# Tuning a minibinder against a DUF4160 protein

The target was a bacterial DUF4160 domain-containing protein.

Target sequence: MPELSRFEGMVIYLLFKDNKEHNKPHVHVYYGEYKAAIGIDGELLAGKLPARQLKMVTGWLAFHEEEAYAAWNLAVSGEHFEKIEPLR

Starting binder sequence: MSMFEIAENLIEGGTKEDLKWAADILLDIAYMAKYNKYDRKEVAKEVAEAPPGEWKEFAKKLVEAGVMTKKEKKEVDAGIDMLFEIAKEAQ

The two are predicted to dock like this:
Amino acid sequence: MPELSRFEGMVIYLLFKDNKEHNKPHVHVYYGEYKAAIGIDGELLAGKLPARQLKMVTGWLAFHEEEAYAAWNLAVSGEHFEKIEPLR
Amino acid sequence: MSMFEIAENLIEGGTKEDLKWAADILLDIAYMAKYNKYDRKEVAKEVAEAPPGEWKEFAKKLVEAGVMTKKEKKEVDAGIDMLFEIAKEAQ
Repeated sequence: MPELSRFEGMVIYLLFKDNKEHNKPHVHVYYGEYKAAIGIDGELLAGKLPARQLKMVTGWLAFHEEEAYAAWNLAVSGEHFEKIEPLR
Repeated sequence: MSMFEIAENLIEGGTKEDLKWAADILLDIAYMAKYNKYDRKEVAKEVAEAPPGEWKEFAKKLVEAGVMTKKEKKEVDAGIDMLFEIAKEAQ
């Protein structure tokens, strides 16, 4: 699973062919032992993150919304996607 | 944190949800090996940081837990072998 971005101790991935779970465009986030599936719209779909990390990743998704949707569409099609700039 | 460490932590966690997340990771790796010719070198380098036997043992545990089928394990094993060959050639 290729990395979309990495910041603040989080690693954000897109899974290829992951469109039959959760029923909307989403990313997978890992932070220590926490794991979450988060809609690009900011909805927590599964798992959990600490409140600070959740705020950071949802703000990052909102700021990069068009890039995140484009990357997700490429990933579910099995195509190369560009990484997104980390949160500063 | 590497993909191997993520999968290892999920399998050691041992809950049904954790094991399903681990199965999704292994199946995505197999899909990358077979179908994604643009990014599979990057994935291969990361996957090859751990022994191929450890990845295949993860798949065995997932089949035993009922979250992966025997057919899916065959696909994972083949994908792991393919990625290791890719990593070897990239040196």

Every structure and outcome here came from computation rather than measurement.

## The binder's second helix and its neighbours

In the first step, making D18T, D28A and V43M in the starting binder sent predicted binding sharply down. Binder Asp18 had formed a salt bridge with target Lys35, and binder Asp28 had hydrogen-bonded to the backbone of target Met1 and Phe16, while binder Val43 only grazed the target. The variant could not be placed reliably. Removing both carboxylates was a plausible cause, but the mutations could not be judged separately. The starting design remained the current lead.

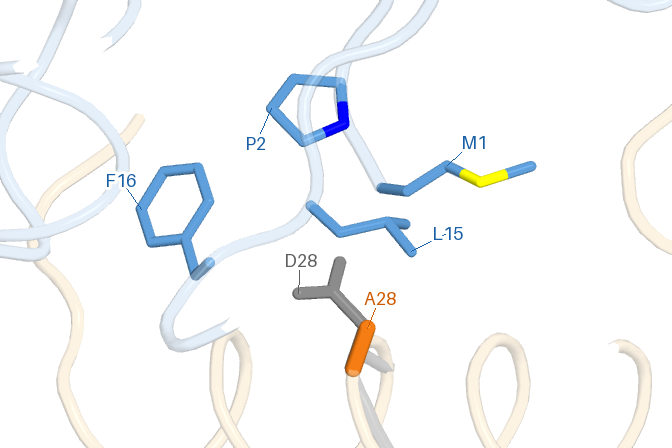
Binder mutation D28A is overlaid on the earlier pose, with the old side chain gray, the new one orange, and target Met1, Pro2, Leu15 and Phe16 blue. These views use one predicted model apiece and draw its polar contacts as dashes; the description keeps to bonds found in a majority of the models.

When M3L, W21Y and N36D went into the binder, predicted affinity fell steeply. Binder Trp21 had spread across target Tyr30, Lys35, Ala36, Ala37 and Ala46, while binder Met3 and Asn36 touched target Met1 and Phe16, respectively. No dependable complex emerged. Tyrosine's smaller ring may have covered those target strands poorly, although either accompanying mutation could have contributed.

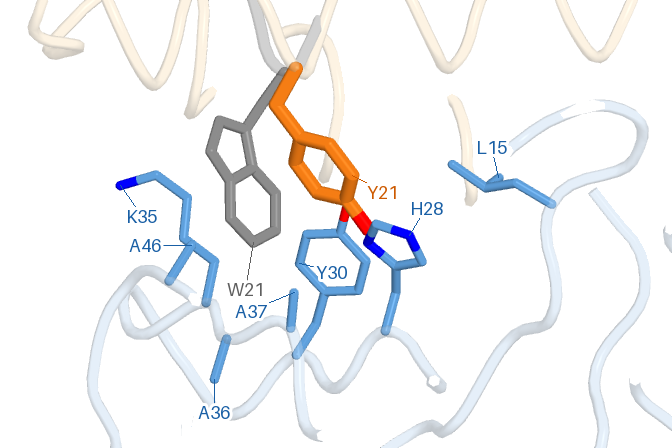
W21Y is overlaid on the earlier pose beside target His28, Tyr30, Lys35, Ala37 and Ala46.

Modelled binding after L10A, Y31A and D39E was weaker. Binder Leu10 had rested against target Lys35, binder Tyr31 against target Phe16 and Lys17, and binder Asp39 had hydrogen-bonded to target His80. The alanines removed packing surface and glutamate lengthened the acid's reach, but the variant's position was too uncertain to show which mattered.

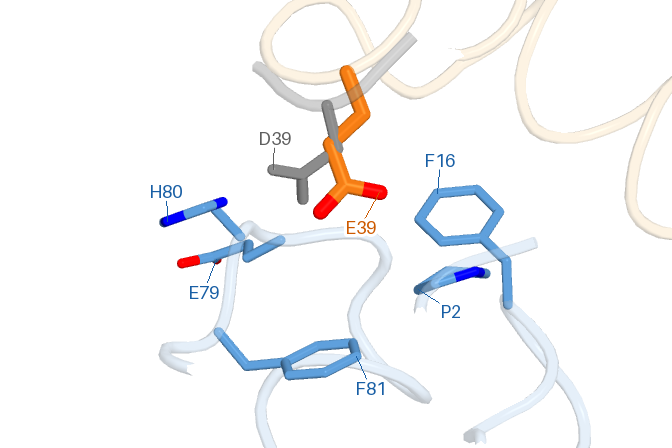
D39E appears with target Pro2, Phe16, Glu79 and His80.

The W21R and V43Y variant was predicted to underperform the current lead by a wide margin. It traded the flat ring lying on the target's strands for a flexible, positive side chain, which may have been unwelcome beside target Lys35. It also added bulk at binder position 43, and without a trustworthy pose neither explanation could be checked.

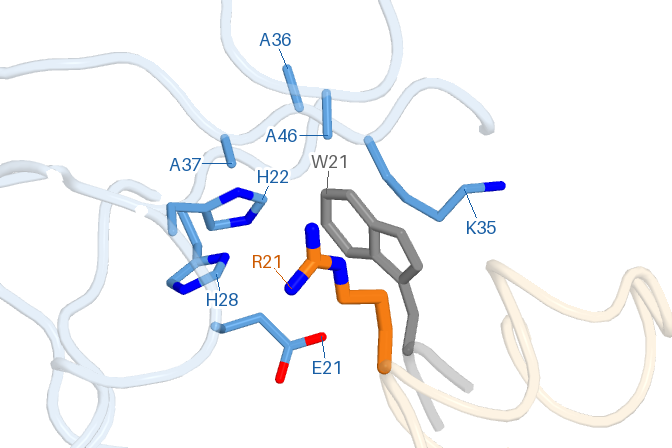
W21R appears with target Glu21, His28, Lys35, Ala37 and Ala46.

With K16P made in the binder, predicted binding stayed about where it was. Neither lysine nor proline made a lasting target contact from this position in the second helix. Proline often disrupts helices but seemed tolerated here. The mutation was not kept.

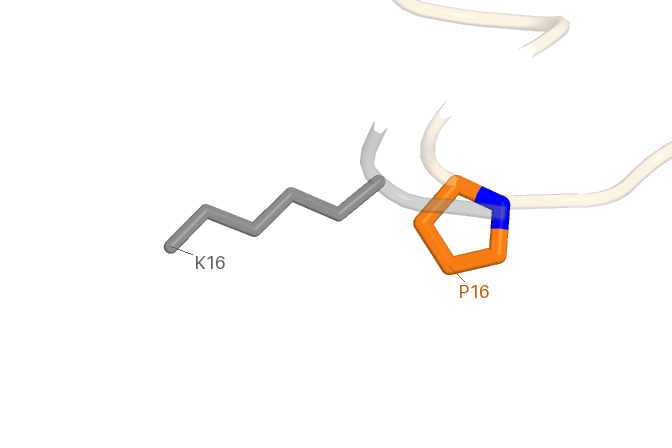
K16P is shown with no target residue near enough to draw.

When I6W and D28Y were introduced, predicted affinity dropped a long way. Binder Ile6 had nestled against target Tyr13 and Tyr30, and binder Asp28 had held the target's backbone. Large rings could have crowded either site, and tyrosine lacked aspartate's compact carboxylate, but the modelling settled on no convincing arrangement.

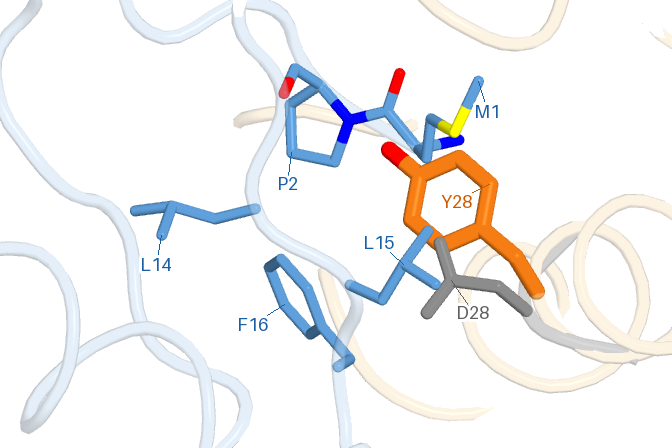
D28Y is overlaid on the earlier pose beside target Met1, Pro2, Leu15 and Phe16.

## The loop beside target Phe16

Predicted binding after N36Q was stronger. In the loop following the binder's second helix, Asn36 had touched only target Phe16. Gln36 kept that contact, reached target Gly78 and Glu79, and hydrogen-bonded to the backbone of the latter. The extra methylene probably brought the same amide within reach of a new partner. Binder Glu17 also met target Lys35. This variant became the current lead.

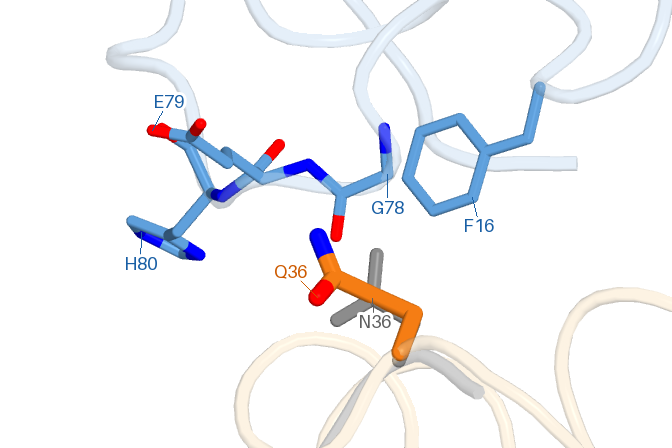
N36Q appears with target Phe16, Gly78, Glu79 and His80.

## The first two helices and the surface around target Tyr30

The M1L, E12D and G13K variant underperformed the current lead in predicted binding. Binder Met1 had only brushed the target, whereas Leu1 lay against target Tyr30 and hydrogen-bonded through its backbone to target Arg6. Binder Lys13 gained a hydrogen bond to the backbone of target Gly32, while position 12 stayed out of steady contact. However, binder Ile6 lost target Tyr13 and binder Trp21 lost target Tyr30, which may have outweighed the gains.

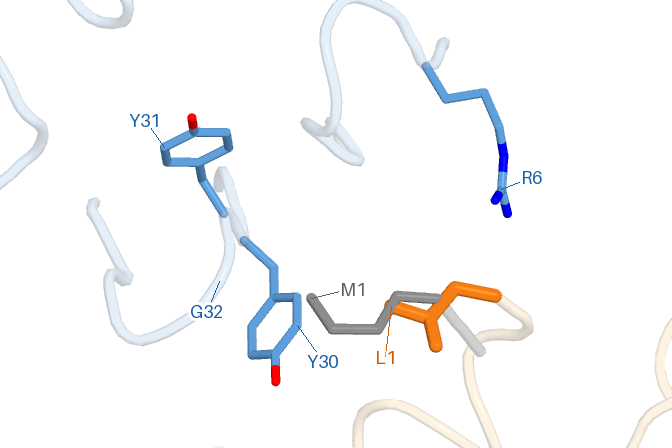
M1L appears with target Arg6, Tyr30, Tyr31 and Gly32.

Making M1Y and I25Y also sent predicted binding down. Binder Tyr1 made the same contacts as Leu1 had, and binder position 25 switched from target Met1 to Tyr13. Binder Asn9 and Leu10 picked up target Tyr30, but the same Ile6 and Trp21 contacts disappeared, and binder Glu17 left target Lys35. New contacts again came at the expense of old ones.

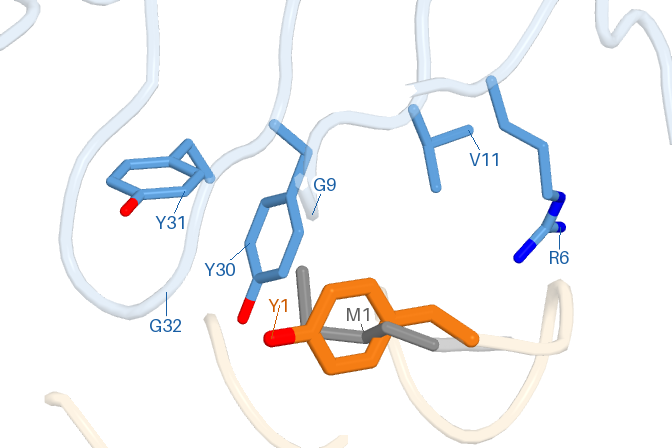
M1Y appears with target Arg6, Val11, Tyr30 and Gly32.

When M1Q, L27Y and Y31L went into the binder, modelled affinity fell. Binder Gln1 only skimmed target Arg6, and position 27 had no stable partner before or after. Binder Leu31 kept the contact with target Phe16 and added Lys17. Binder Leu10 gained target Tyr30, but the Ile6 and Trp21 losses recurred, and binder Glu46 approached target Glu3, a possible source of repulsion.

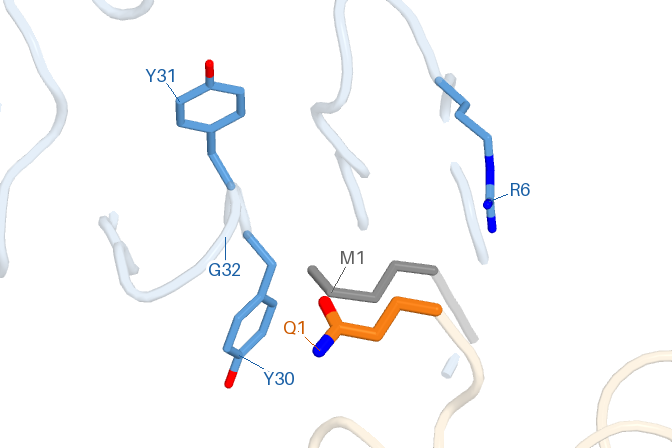
M1Q appears with target Arg6, Tyr30, Tyr31 and Gly32.

Computed binding after L10M and K37P was stronger. Binder Met10 retained leucine's contact with target Lys35 and added Tyr30, plausibly because its flexible, sulfur-containing side chain suited an aromatic ring. At the start of the binder's third helix, Pro37 met target Phe16 and Glu79, where lysine had made no steady contact. The binder shifted, bringing its Ile6, Asn9 and Asp24 to target Val11, Tyr30 and Leu15, respectively.

The Ile6, Glu17 and Trp21 contacts lost in earlier steps vanished here too, so those losses alone could not explain the earlier setbacks. Both mutations entered the current lead, their separate contributions unknown.

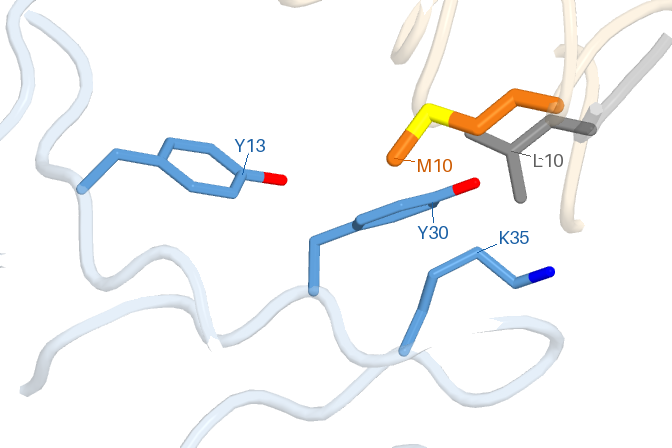
L10M appears with target Tyr13, Tyr30 and Lys35.

The E8K, I25F and M32V variant was predicted to outperform the current lead. Binder Ile25 had touched only target Met1, whereas Phe25 also reached target Tyr13 and Tyr30. Binder Val32 kept target Phe16 but gave up Met1, and position 8 stayed off the interface. The pose moved again, with binder Met3 and Ile6 settling against target Tyr13, while the previous step's new Ile6, Asn9 and Asp24 contacts lapsed. A fuller aromatic cluster was a reasonable explanation, though I25F was never tested alone. All three mutations were carried forward.

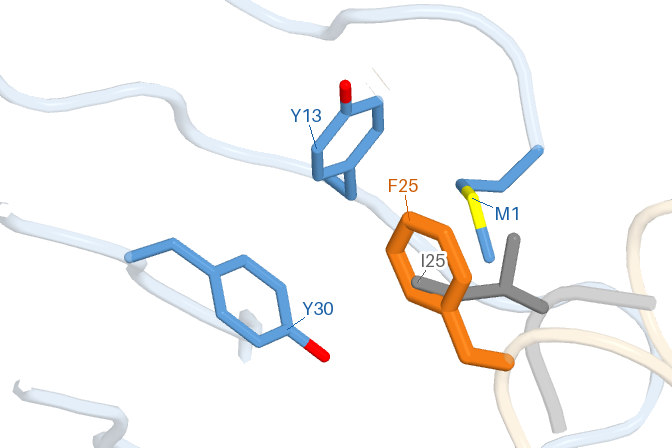
I25F appears with target Met1, Tyr13 and Tyr30.

## The centre of the interface and its surroundings

Making N9K, W21Q and D39Q drove predicted binding far down. Of the broad patch under binder Trp21, which now included target His28, Gln21 kept only Lys35. Binder Lys9 lost asparagine's hydrogen bond to the backbone of target Gly32, although binder Gln39 still hydrogen-bonded to target His80. Binder Met1 also lost its bond to target Arg6. The uncovered strands seemed the likeliest problem.

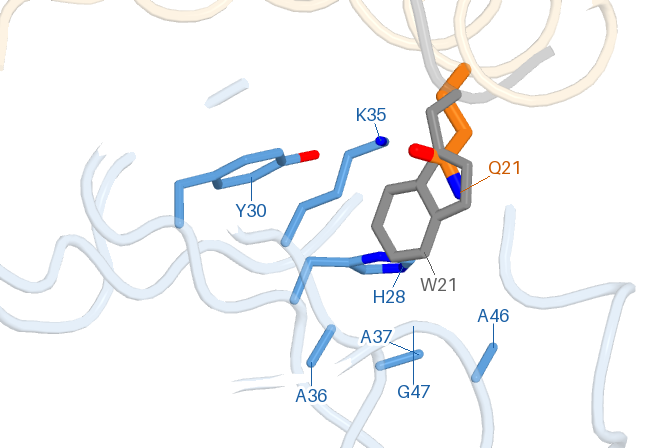
W21Q appears with target His28, Tyr30, Lys35, Ala37 and Ala46.

When D28V alone went into the binder, predicted affinity fell sharply. Valine still touched target Met1 and Leu15, and added Lys17, but could not accept hydrogen bonds from the backbone of target Met1 and Phe16. Nearby, binder Val32 left target Phe16, and binder Gln36 and Asp39 lost their hydrogen bonds to target Gly78 and His80. This suggested that Asp28 positioned the whole region in a way nonpolar contact could not.

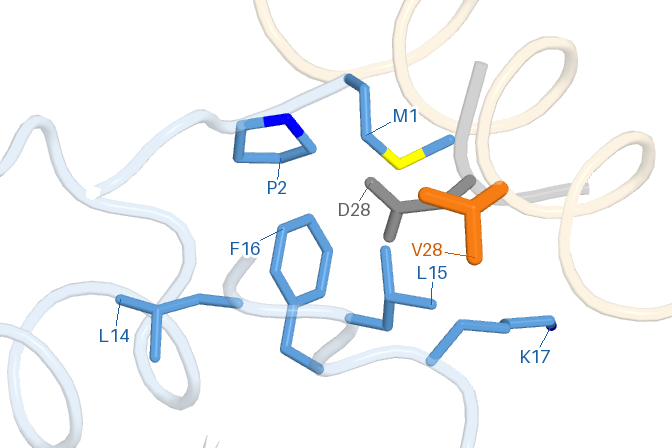
D28V appears with target Met1, Leu15, Phe16 and Lys17.

Predicted binding after E57R, K73R and D77F was stronger. These positions, in the binder's fourth and fifth helices, had no persistent target contacts before or after, and the only change at the interface was that binder Met3 left target Met1. The contacts did not explain the gain. The variant became the current lead.

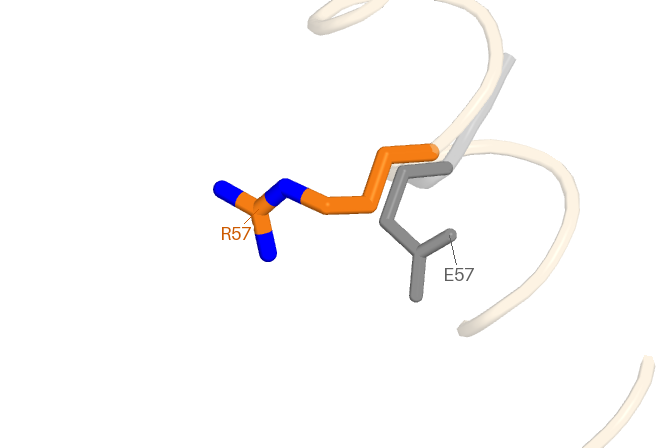
E57R is shown with no target residue near enough to draw.

The M1L and Y38R variant roughly matched the current lead in modelled binding. Binder Leu1 preserved the backbone hydrogen bond to target Arg6 and the contacts with target Tyr30 and Tyr31, exchanging Gly32 for Val11. Binder Arg38 leaned on target His80 as tyrosine had. Similar contacts fitted the similar outcome, and neither mutation was kept.

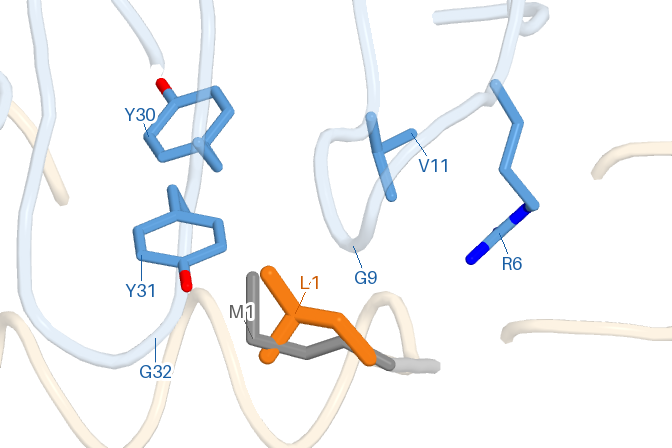
M1L appears with target Arg6, Val11, Tyr30 and Tyr31.

With I6A, D18N and D28S made in the binder, predicted binding went down steeply. Binder Ile6 had covered target Val11, Tyr13 and Tyr30, binder Asp18 had paired with target Lys35, and binder Asp28 had gripped the target's backbone. The variant had no reliable placement. Its replacements were shorter or uncharged, so all three sites may have suffered.

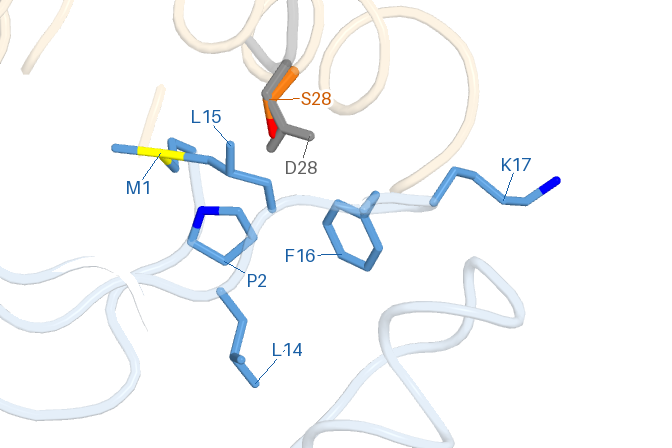
D28S appears with target Met1, Leu15, Phe16 and Lys17.

When W21I alone was introduced, predicted affinity fell heavily. Binder Trp21 had spanned target His28, Tyr30, Lys35, Ala36, Ala37 and Ala46, whereas isoleucine scarcely reached Tyr30. Binder Met1 also lost target Tyr30 and Tyr31, and binder Asn9 lost its bond to target Gly32. Hydrophobicity apparently was not enough without the breadth of the indole ring.

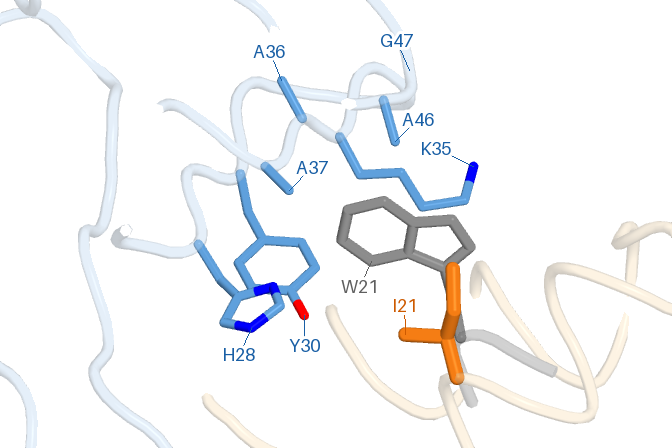
W21I appears with target His28, Tyr30, Lys35, Ala37 and Ala46.

## The interface as a whole

The best design carried E8K, L10M, I25F, M32V, N36Q, K37P, E57R, K73R and D77F. Its interface was modelled with confidence, and its predicted binding was far stronger than that of the starting design.

Final binder sequence: MSMFEIAKNMIEGGTKEDLKWAADFLLDIAYVAKYQPYDRKEVAKEVAEAPPGEWKRFAKKLVEAGVMTKKERKEVFAGIDMLFEIAKEAQ

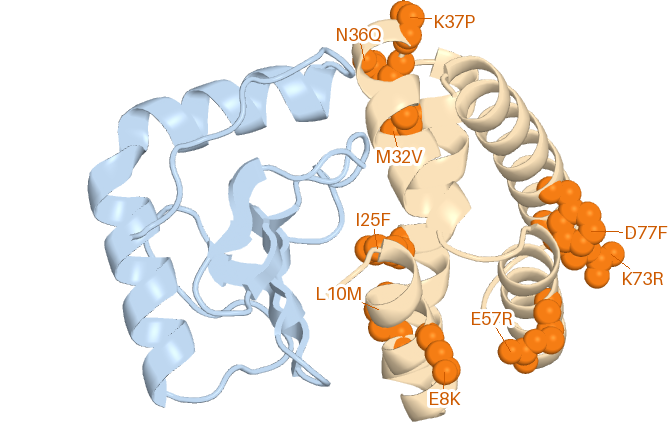
The final complex is shown with the target pale blue, the binder pale orange, and side chains that differ from the start as orange spheres.

Above all, the predictions favoured keeping two binder residues: Trp21, a broad flat ring over the target's strands, and Asp28, a short carboxylate against the backbone of target Met1 and Phe16. Every variant that replaced either fared far worse, including a single mutation at each position.

Around these anchors, the predictions favoured glutamine at binder position 36, long enough to reach the backbone of the target's Gly78 and Glu79 loop. They also favoured nonpolar packing by binder Met10 and Phe25 near target Tyr30, and by binder Pro37 near target Phe16, though each arrived with other mutations and the Pro37 contact did not persist in the final model. The case for keeping a hydrophobic Ile6, an acidic Asp18 facing target Lys35, and a hydrogen-bonding Asp39 facing target His80 likewise rested on combined mutations.

The clearest things to avoid were giving up the indole at binder position 21, even for another aromatic or hydrophobic side chain, and removing the carboxylate at position 28. Substitutions at the binder's N-terminus brought no predicted gain in any combination tried, even when they added contacts.